The starting design is an antibody Fv that sits against a helix, a strand and nearby loops of its target, a protein adenylyltransferase. All structures and binding outcomes here are computed predictions, and none comes from an assay.

Target: MTGTPHVPVPYGEIRQICRKHHIRKLSLFGSVLREDFGPESDIDILVEFEEGHTPGFFRLFAIREELSRAFGGKEIDLLTPGDLSRYFRDDVLAAAEVCYAEG

Starting design: VH: EVQLVESGGGLVQPGRSLRLSCTASGFTFSKSEMDWVRQAPGKGLEWVAEILNKVHNYHTEYAESVKGRFTISRDDSKSIVYLQMNSLRTEDTALYYCTREGKLVSDDDYGYAMDVWGKGTTVTVSS VL: DIQMTQSPSSVSASVGDRVTITCRASQSIDSDLNWYQQKPGKAPKLLIYKASSLQSGVPSRFSGSGSGTDFTLTISSLQPEDFASYFCQQMDGYPYTFGGGTKVEME

Computed backbone of the complex, before any changes:
Amino acid sequence: MTGTPHVPVPYGEIRQICRKHHIRKLSLFGSVLREDFGPESDIDILVEFEEGHTPGFFRLFAIREELSRAFGGKEIDLLTPGDLSRYFRDDVLAAAEVCYAEG
Amino acid sequence: EVQLVESGGGLVQPGRSLRLSCTASGFTFSKSEMDWVRQAPGKGLEWVAEILNKVHNYHTEYAESVKGRFTISRDDSKSIVYLQMNSLRTEDTALYYCTREGKLVSDDDYGYAMDVWGKGTTVTVSS
Amino acid sequence: DIQMTQSPSSVSASVGDRVTITCRASQSIDSDLNWYQQKPGKAPKLLIYKASSLQSGVPSRFSGSGSGTDFTLTISSLQPEDFASYFCQQMDGYPYTFGGGTKVEME
């Protein structure tokens, strides 16, 4: 399941975005880690926010747009752990490729 | 006691190379981001380079003035950060500090700062 | 790059004086501004982070204020050990940049 990301990962830009928006952990998951990733594929990103810093709807759109620019304009599918099906959540979290983590 | 100790400075001619080392102790080095900051004689402070920890794939960032010539690296098993300096120029003459980036509590938020500094090691590039 | 303009470059003061140092960023850095003290022949020492938070062990006569582009370090009553150079620094974005420094020296 876990593989090398099929896009360049902009670790510096991700770090600044995460610090700005109080993201304690950011991971890639889904097809970006697999051989079926293609030019039209979205980049699936999983984010966990610091307690007490969960963004509202408009802030979440801003984060998605910032990440899209950092990944060269690719479309971003931005999820939290709570957005994952409880039947697959643990598997997705275990297979995700961590790109940013605090502490 | 948290400490950073730099070594490897010296007098070199332009175009030569030098490798600085910084030995860390008293904290979990493998989780910390590490930086080099330099200070030319009688001048202010200039950030040189940063290396992130393993979770961040040891990503590196450089000041434009050194990009392509300097390489920051780390050995987590030895708690050492390095600065390989190639194609040295006279304007690289400075005291080079190793620094740790700290995450510090500020009310309901966090600040980031260079909370630990070494004593520095002197690099002199002269004909 | 975010330029940090620090003023004054030097100030002559006496023990007991109130000293104010300013730092201006070329663009908003929110509150991501740090202050360092450097005594001759020594490494810089963190005084203040996040514009106004005092680092552990720093005396309460030091205070920081500001957000956005304009920041101030104040020493409410200068002590003999406070004669030193002071530098601001932003860590909002790469490259991290420092102000040019302010030397506080005895009158």

Numbering is sequential along each chain. On the target helix, R15 forms salt bridges with heavy-chain E33, E50 and E101, the last of which also pairs with target R19. Heavy-chain CDR-H2 covers target Y11, Y100 and A101, CDR-H3 reaches the target's loops, and light-chain CDR-L3 rests on target G12 and Q16. Each candidate mutates the template, the best design so far.

The first candidate changes heavy-chain V to Y at position 55 in CDR-H2, where valine rests on target A101. It scores far below the template. The tyrosine cannot be placed reliably, and its ring may be too large to fit beside the strand.

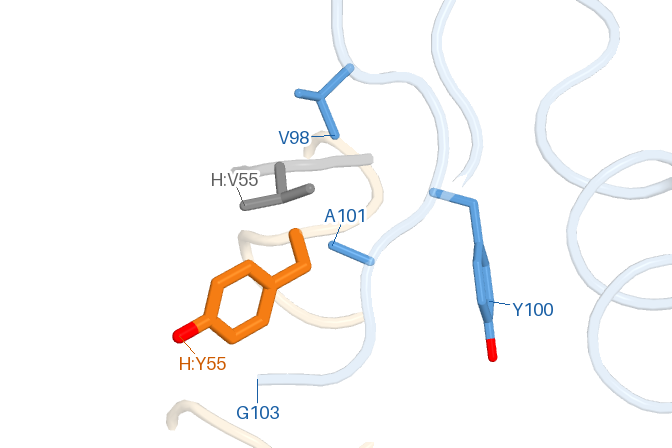
Heavy-chain V to Y at position 55, with the old side chain gray, the new one orange, and target V98, Y100, A101 and G103 blue. Dashes in these pictures mark polar contacts in a single prediction; the text counts only contacts that most of the models share.

Heavy-chain H to M at position 56 replaces a histidine that lies against target Y100 and hydrogen-bonds to the target's A101 backbone. Predicted affinity is far higher, and this becomes the template. Methionine touches both target R15 and Y100, while light-chain Y94 and Y96 gain hydrogen bonds to that arginine. A flexible, nonpolar chain probably fills the space between helix and strand better than a ring.

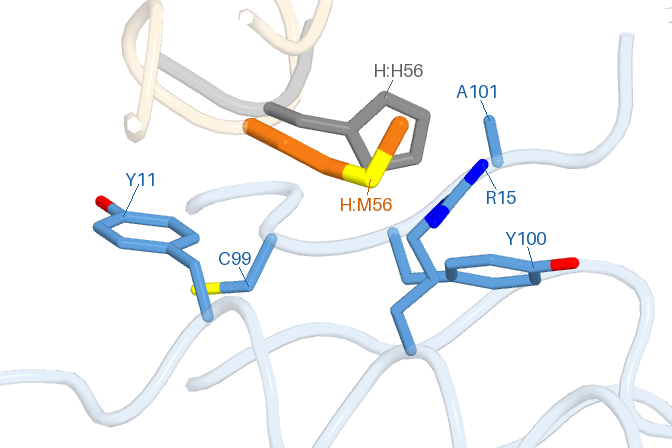
Heavy-chain H to M at position 56, with target Y11, R15, Y100 and A101.

Heavy-chain V to I at position 55 enlarges a valine that now contacts target V98 and Y100. The calculation has no clear preference, so valine stays. Isoleucine also reaches target A101, apparently to little effect.

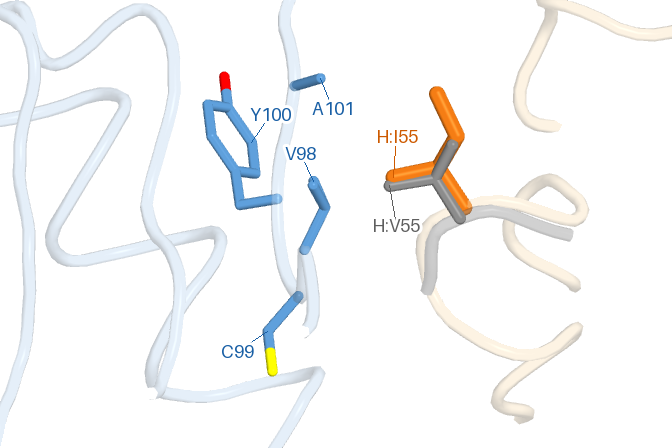
Heavy-chain V to I at position 55, beside target V98 through A101.

In CDR-H3, heavy-chain Y to F at position 112 removes the hydroxyl from a ring lying against target R19. Predicted affinity is about unchanged, and tyrosine is kept. Phenylalanine holds that contact and adds target E102, suggesting that the ring does most of the work in this template.

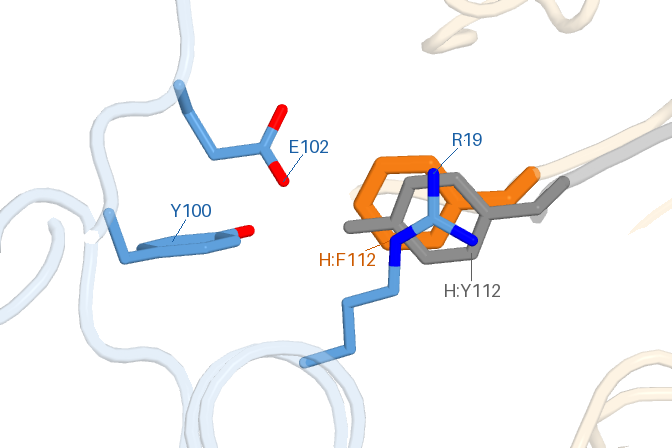
Heavy-chain Y to F at position 112, with target R19, Y100 and E102.

Heavy-chain N to Y at position 57 alters a CDR-H2 contact with target Y11. The calculation disfavors it. Tyrosine keeps the contact and adds a hydrogen bond to target E97, so the contacts do not explain the drop.

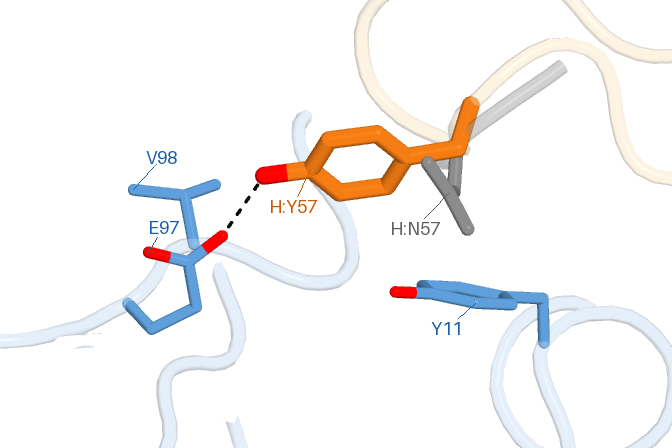
Heavy-chain N to Y at position 57, near target Y11, E97 and V98.

In CDR-L3, light-chain Y to W at position 96 replaces a tyrosine hydrogen-bonded to target R15. The mutation is predicted to boost binding and is carried forward. Tryptophan only grazes target R15 and Q16, but the light-chain D92 backbone gains a hydrogen bond to target Q16. Heavy-chain L52 also meets target Y11, while heavy-chain E33 loses its packing against target R15. The larger ring may help by resettling the loops around the helix.

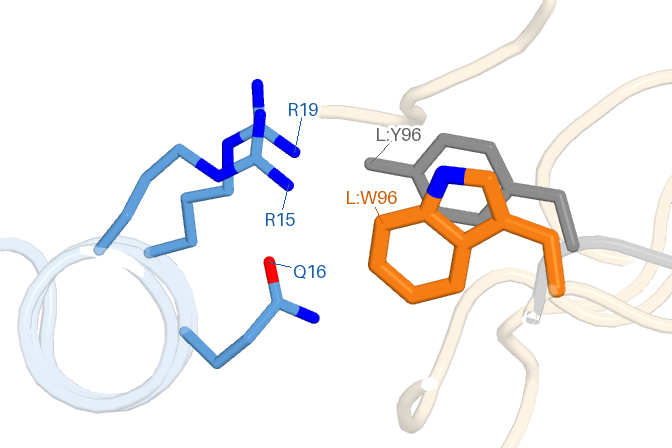
Light-chain Y to W at position 96, with target R15, Q16 and R19.

Heavy-chain K to E at position 103 reverses the charge of a CDR-H3 residue salt-bridged to target E102. This candidate scores below the template. Glutamate hydrogen-bonds to the target's G103 backbone but sits against target E102, where repulsion likely outweighs the new bond.

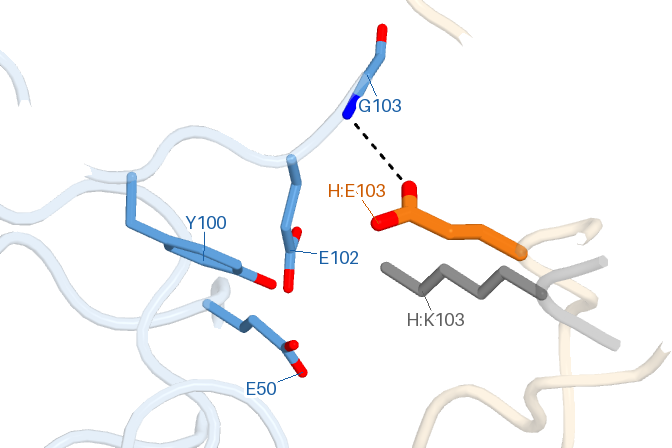
Heavy-chain K to E at position 103, with target E50, E102 and G103.

Light-chain M to N at position 91 changes a CDR-L3 residue whose backbone hydrogen-bonds to target Q16. It scores about level with the template and is not adopted. The bond persists, presumably because it does not involve the side chain.

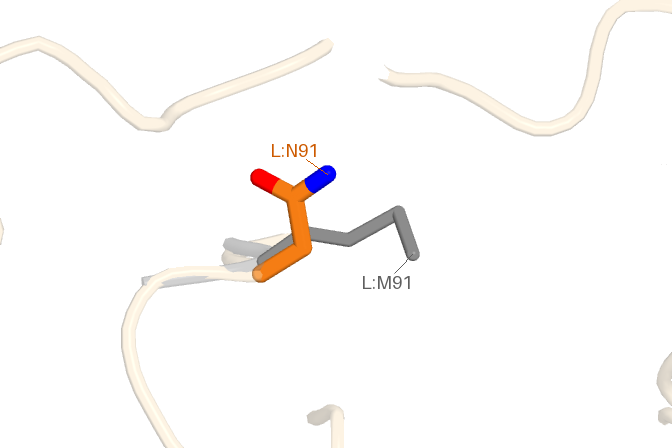
Light-chain M to N at position 91, with no target residue near enough to show.

Light-chain Y to F at position 94 trims a tyrosine that touches target G12 and hydrogen-bonds to target R15. The calculation favors this candidate, making it the template. Phenylalanine only brushes target R15 and Q16. Elsewhere, heavy-chain N53 gains a hydrogen bond to the target's A101 backbone, heavy-chain Y110 gains one to target E50, and heavy-chain V55 reaches target C99, although heavy-chain L52 leaves target Y11. The benefit seems indirect, perhaps from a shift that seats the heavy chain better.

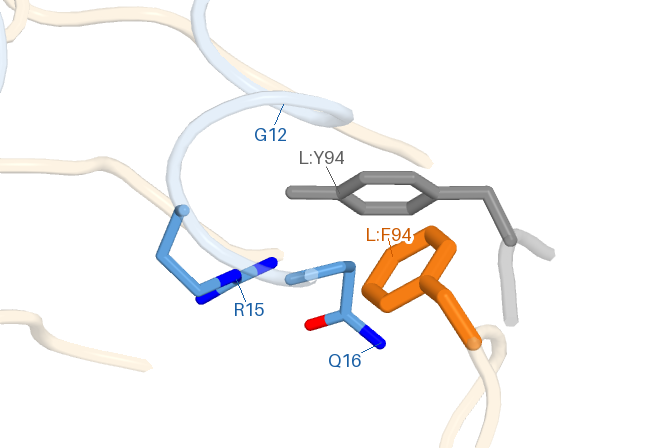
Light-chain Y to F at position 94, with target G12, R15 and Q16.

Light-chain M to N at position 91 returns on this template, where methionine makes only glancing contact with target R19. Predicted affinity is lower. The asparagine backbone bonds to target Q16 and heavy-chain E33 regains its salt bridge, but heavy-chain contacts with target C99, A101 and G103 are lost. A previously neutral mutation may now disturb the fit along the strand.

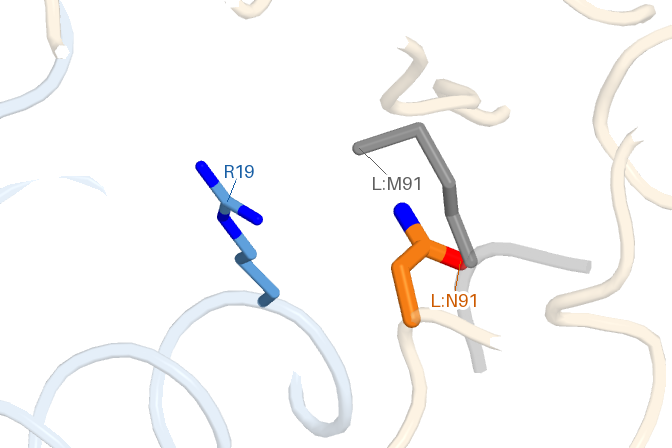
Light-chain M to N at position 91, near target R19.

Heavy-chain Y to F at position 112 is also repeated, with tyrosine still against target R19. Here it is predicted to diminish binding. The ring contact survives, but the hydrogen bonds from heavy-chain N53 and Y110 disappear, so the hydroxyl may support this pose indirectly.

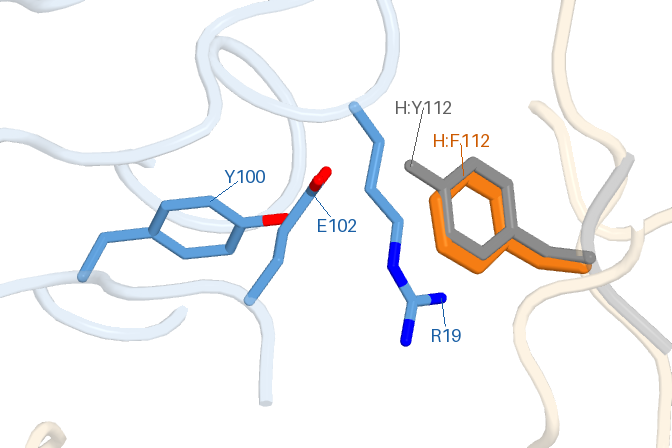
Heavy-chain Y to F at position 112, beside target R19, Y100 and E102.

Light-chain W to Y at position 96 restores the original residue where tryptophan now lies firmly against target R15 and Q16. The calculation strongly disfavors it. Tyrosine recovers its hydrogen bond to target R15, while heavy-chain N53 loses its bond to the strand. Broad packing appears to be worth more here than another polar partner for the arginine.

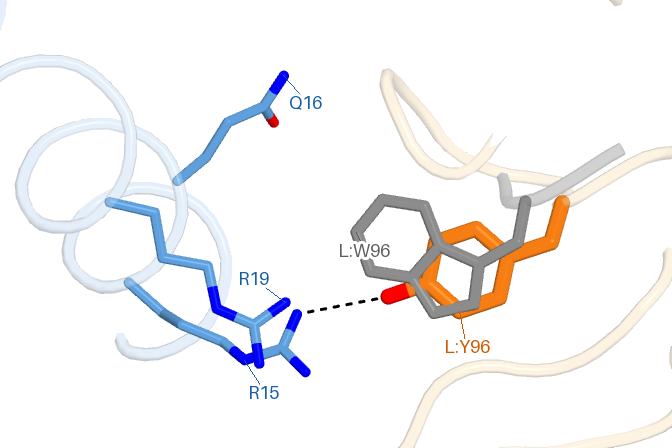
Light-chain W to Y at position 96, with target R15, Q16 and R19.

Heavy-chain V to I at position 55 is tried again, now that valine spans target V98 through A101. It scores below the template. Isoleucine touches the same residues, but the heavy-chain N53 hydrogen bond is lost, suggesting that the closer fit leaves little room for an extra carbon.

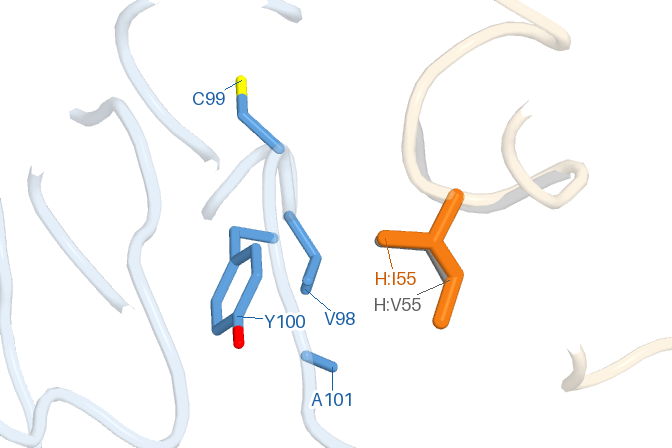
Heavy-chain V to I at position 55, along target V98 through A101.

Heavy-chain L to Q at position 52 puts an amide where a CDR-H2 leucine leans on target R15. Predicted affinity is much lower. Glutamine hardly reaches the arginine, and heavy-chain N53 and V55 lose strand contacts, though heavy-chain M56 gains some. Leucine probably gives the arginine a nonpolar surface that glutamine cannot match.

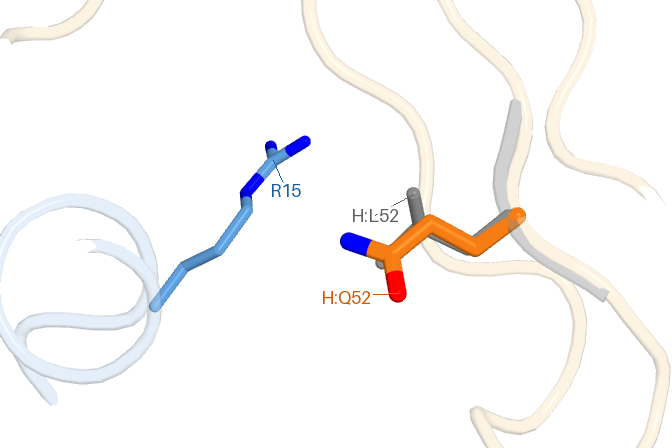
Heavy-chain L to Q at position 52 beside target R15, with the old binder overlaid on the new pose.

Light-chain F to R at position 94 replaces a ring in light contact with target R15 and Q16. This candidate scores far below the template. The new arginine touches target G12 but brings positive charge close to target R15, and heavy-chain N53 and Y110 lose their hydrogen bonds. Repulsion is the likely cause.

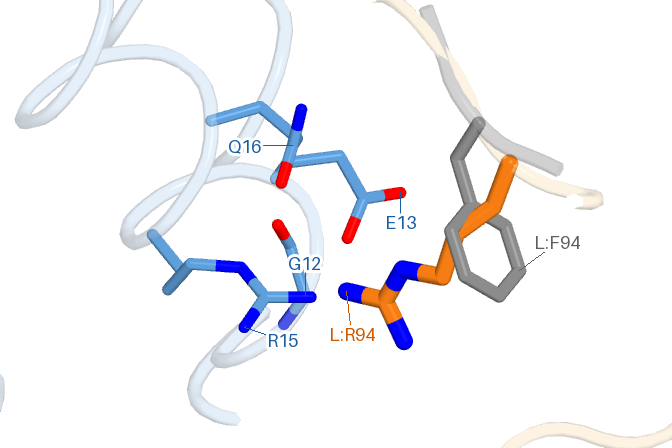
Light-chain F to R at position 94, with target G12, E13, R15 and Q16.

Heavy-chain M to F at position 56 puts a ring where methionine contacts target R15 and Y100. It is predicted to diminish binding greatly. No dependable pose emerges, but the result is consistent with the earlier preference for methionine over histidine: this space may suit a flexible chain better than a rigid ring.

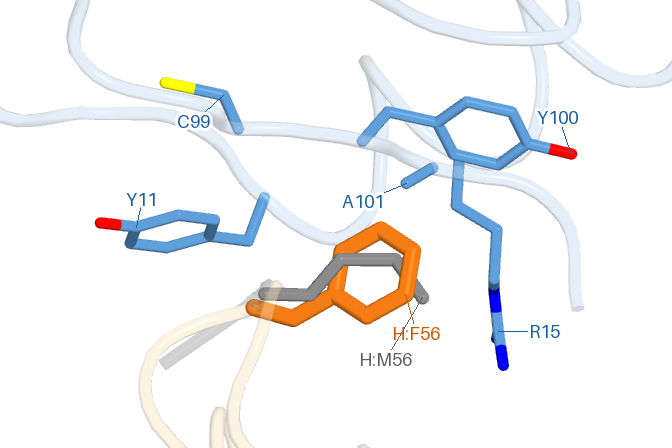
Heavy-chain M to F at position 56, with target Y11, R15, Y100 and A101.

The best design combines heavy-chain H to M at position 56, light-chain Y to W at position 96 and light-chain Y to F at position 94. Its predicted affinity is far higher than that of the starting design, and its interface is modelled with confidence.

Final design: VH: EVQLVESGGGLVQPGRSLRLSCTASGFTFSKSEMDWVRQAPGKGLEWVAEILNKVMNYHTEYAESVKGRFTISRDDSKSIVYLQMNSLRTEDTALYYCTREGKLVSDDDYGYAMDVWGKGTTVTVSS VL: DIQMTQSPSSVSASVGDRVTITCRASQSIDSDLNWYQQKPGKAPKLLIYKASSLQSGVPSRFSGSGSGTDFTLTISSLQPEDFASYFCQQMDGFPWTFGGGTKVEME

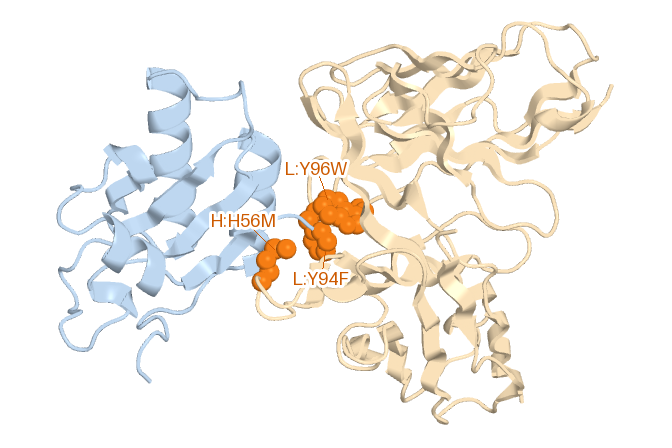
The whole final complex, with the target pale blue, the binder pale orange and the side chains that differ from the start as orange spheres.

The predictions favor a binder that meets target R15 and R19 with both acidic and nonpolar side chains. Heavy-chain E50 and E101 supply the salt bridges, though neither is varied here. Packing comes from leucine at heavy-chain 52, flexible methionine at heavy-chain 56, tyrosine at heavy-chain 112 and broad tryptophan at light-chain 96. Phenylalanine is preferred at light-chain 94 despite making little direct contact.

Along the target strand, the calculation favors compact valine at heavy-chain 55. The neighboring hydrogen bond from heavy-chain N53 to target A101 disappears in many disfavored candidates, so it is worth watching, although no mutation isolates its contribution. Asparagine is preferred to tyrosine at heavy-chain 57, against target Y11, and lysine to glutamate at heavy-chain 103, near target E50 and E102.

The predictions argue against aromatic rings at heavy-chain 55 through 57, a polar replacement for heavy-chain L52, and like charges beside target R15 or E102. They also suggest rechecking neutral mutations whenever the template changes, since those tolerated in one fit can be disfavored in the next.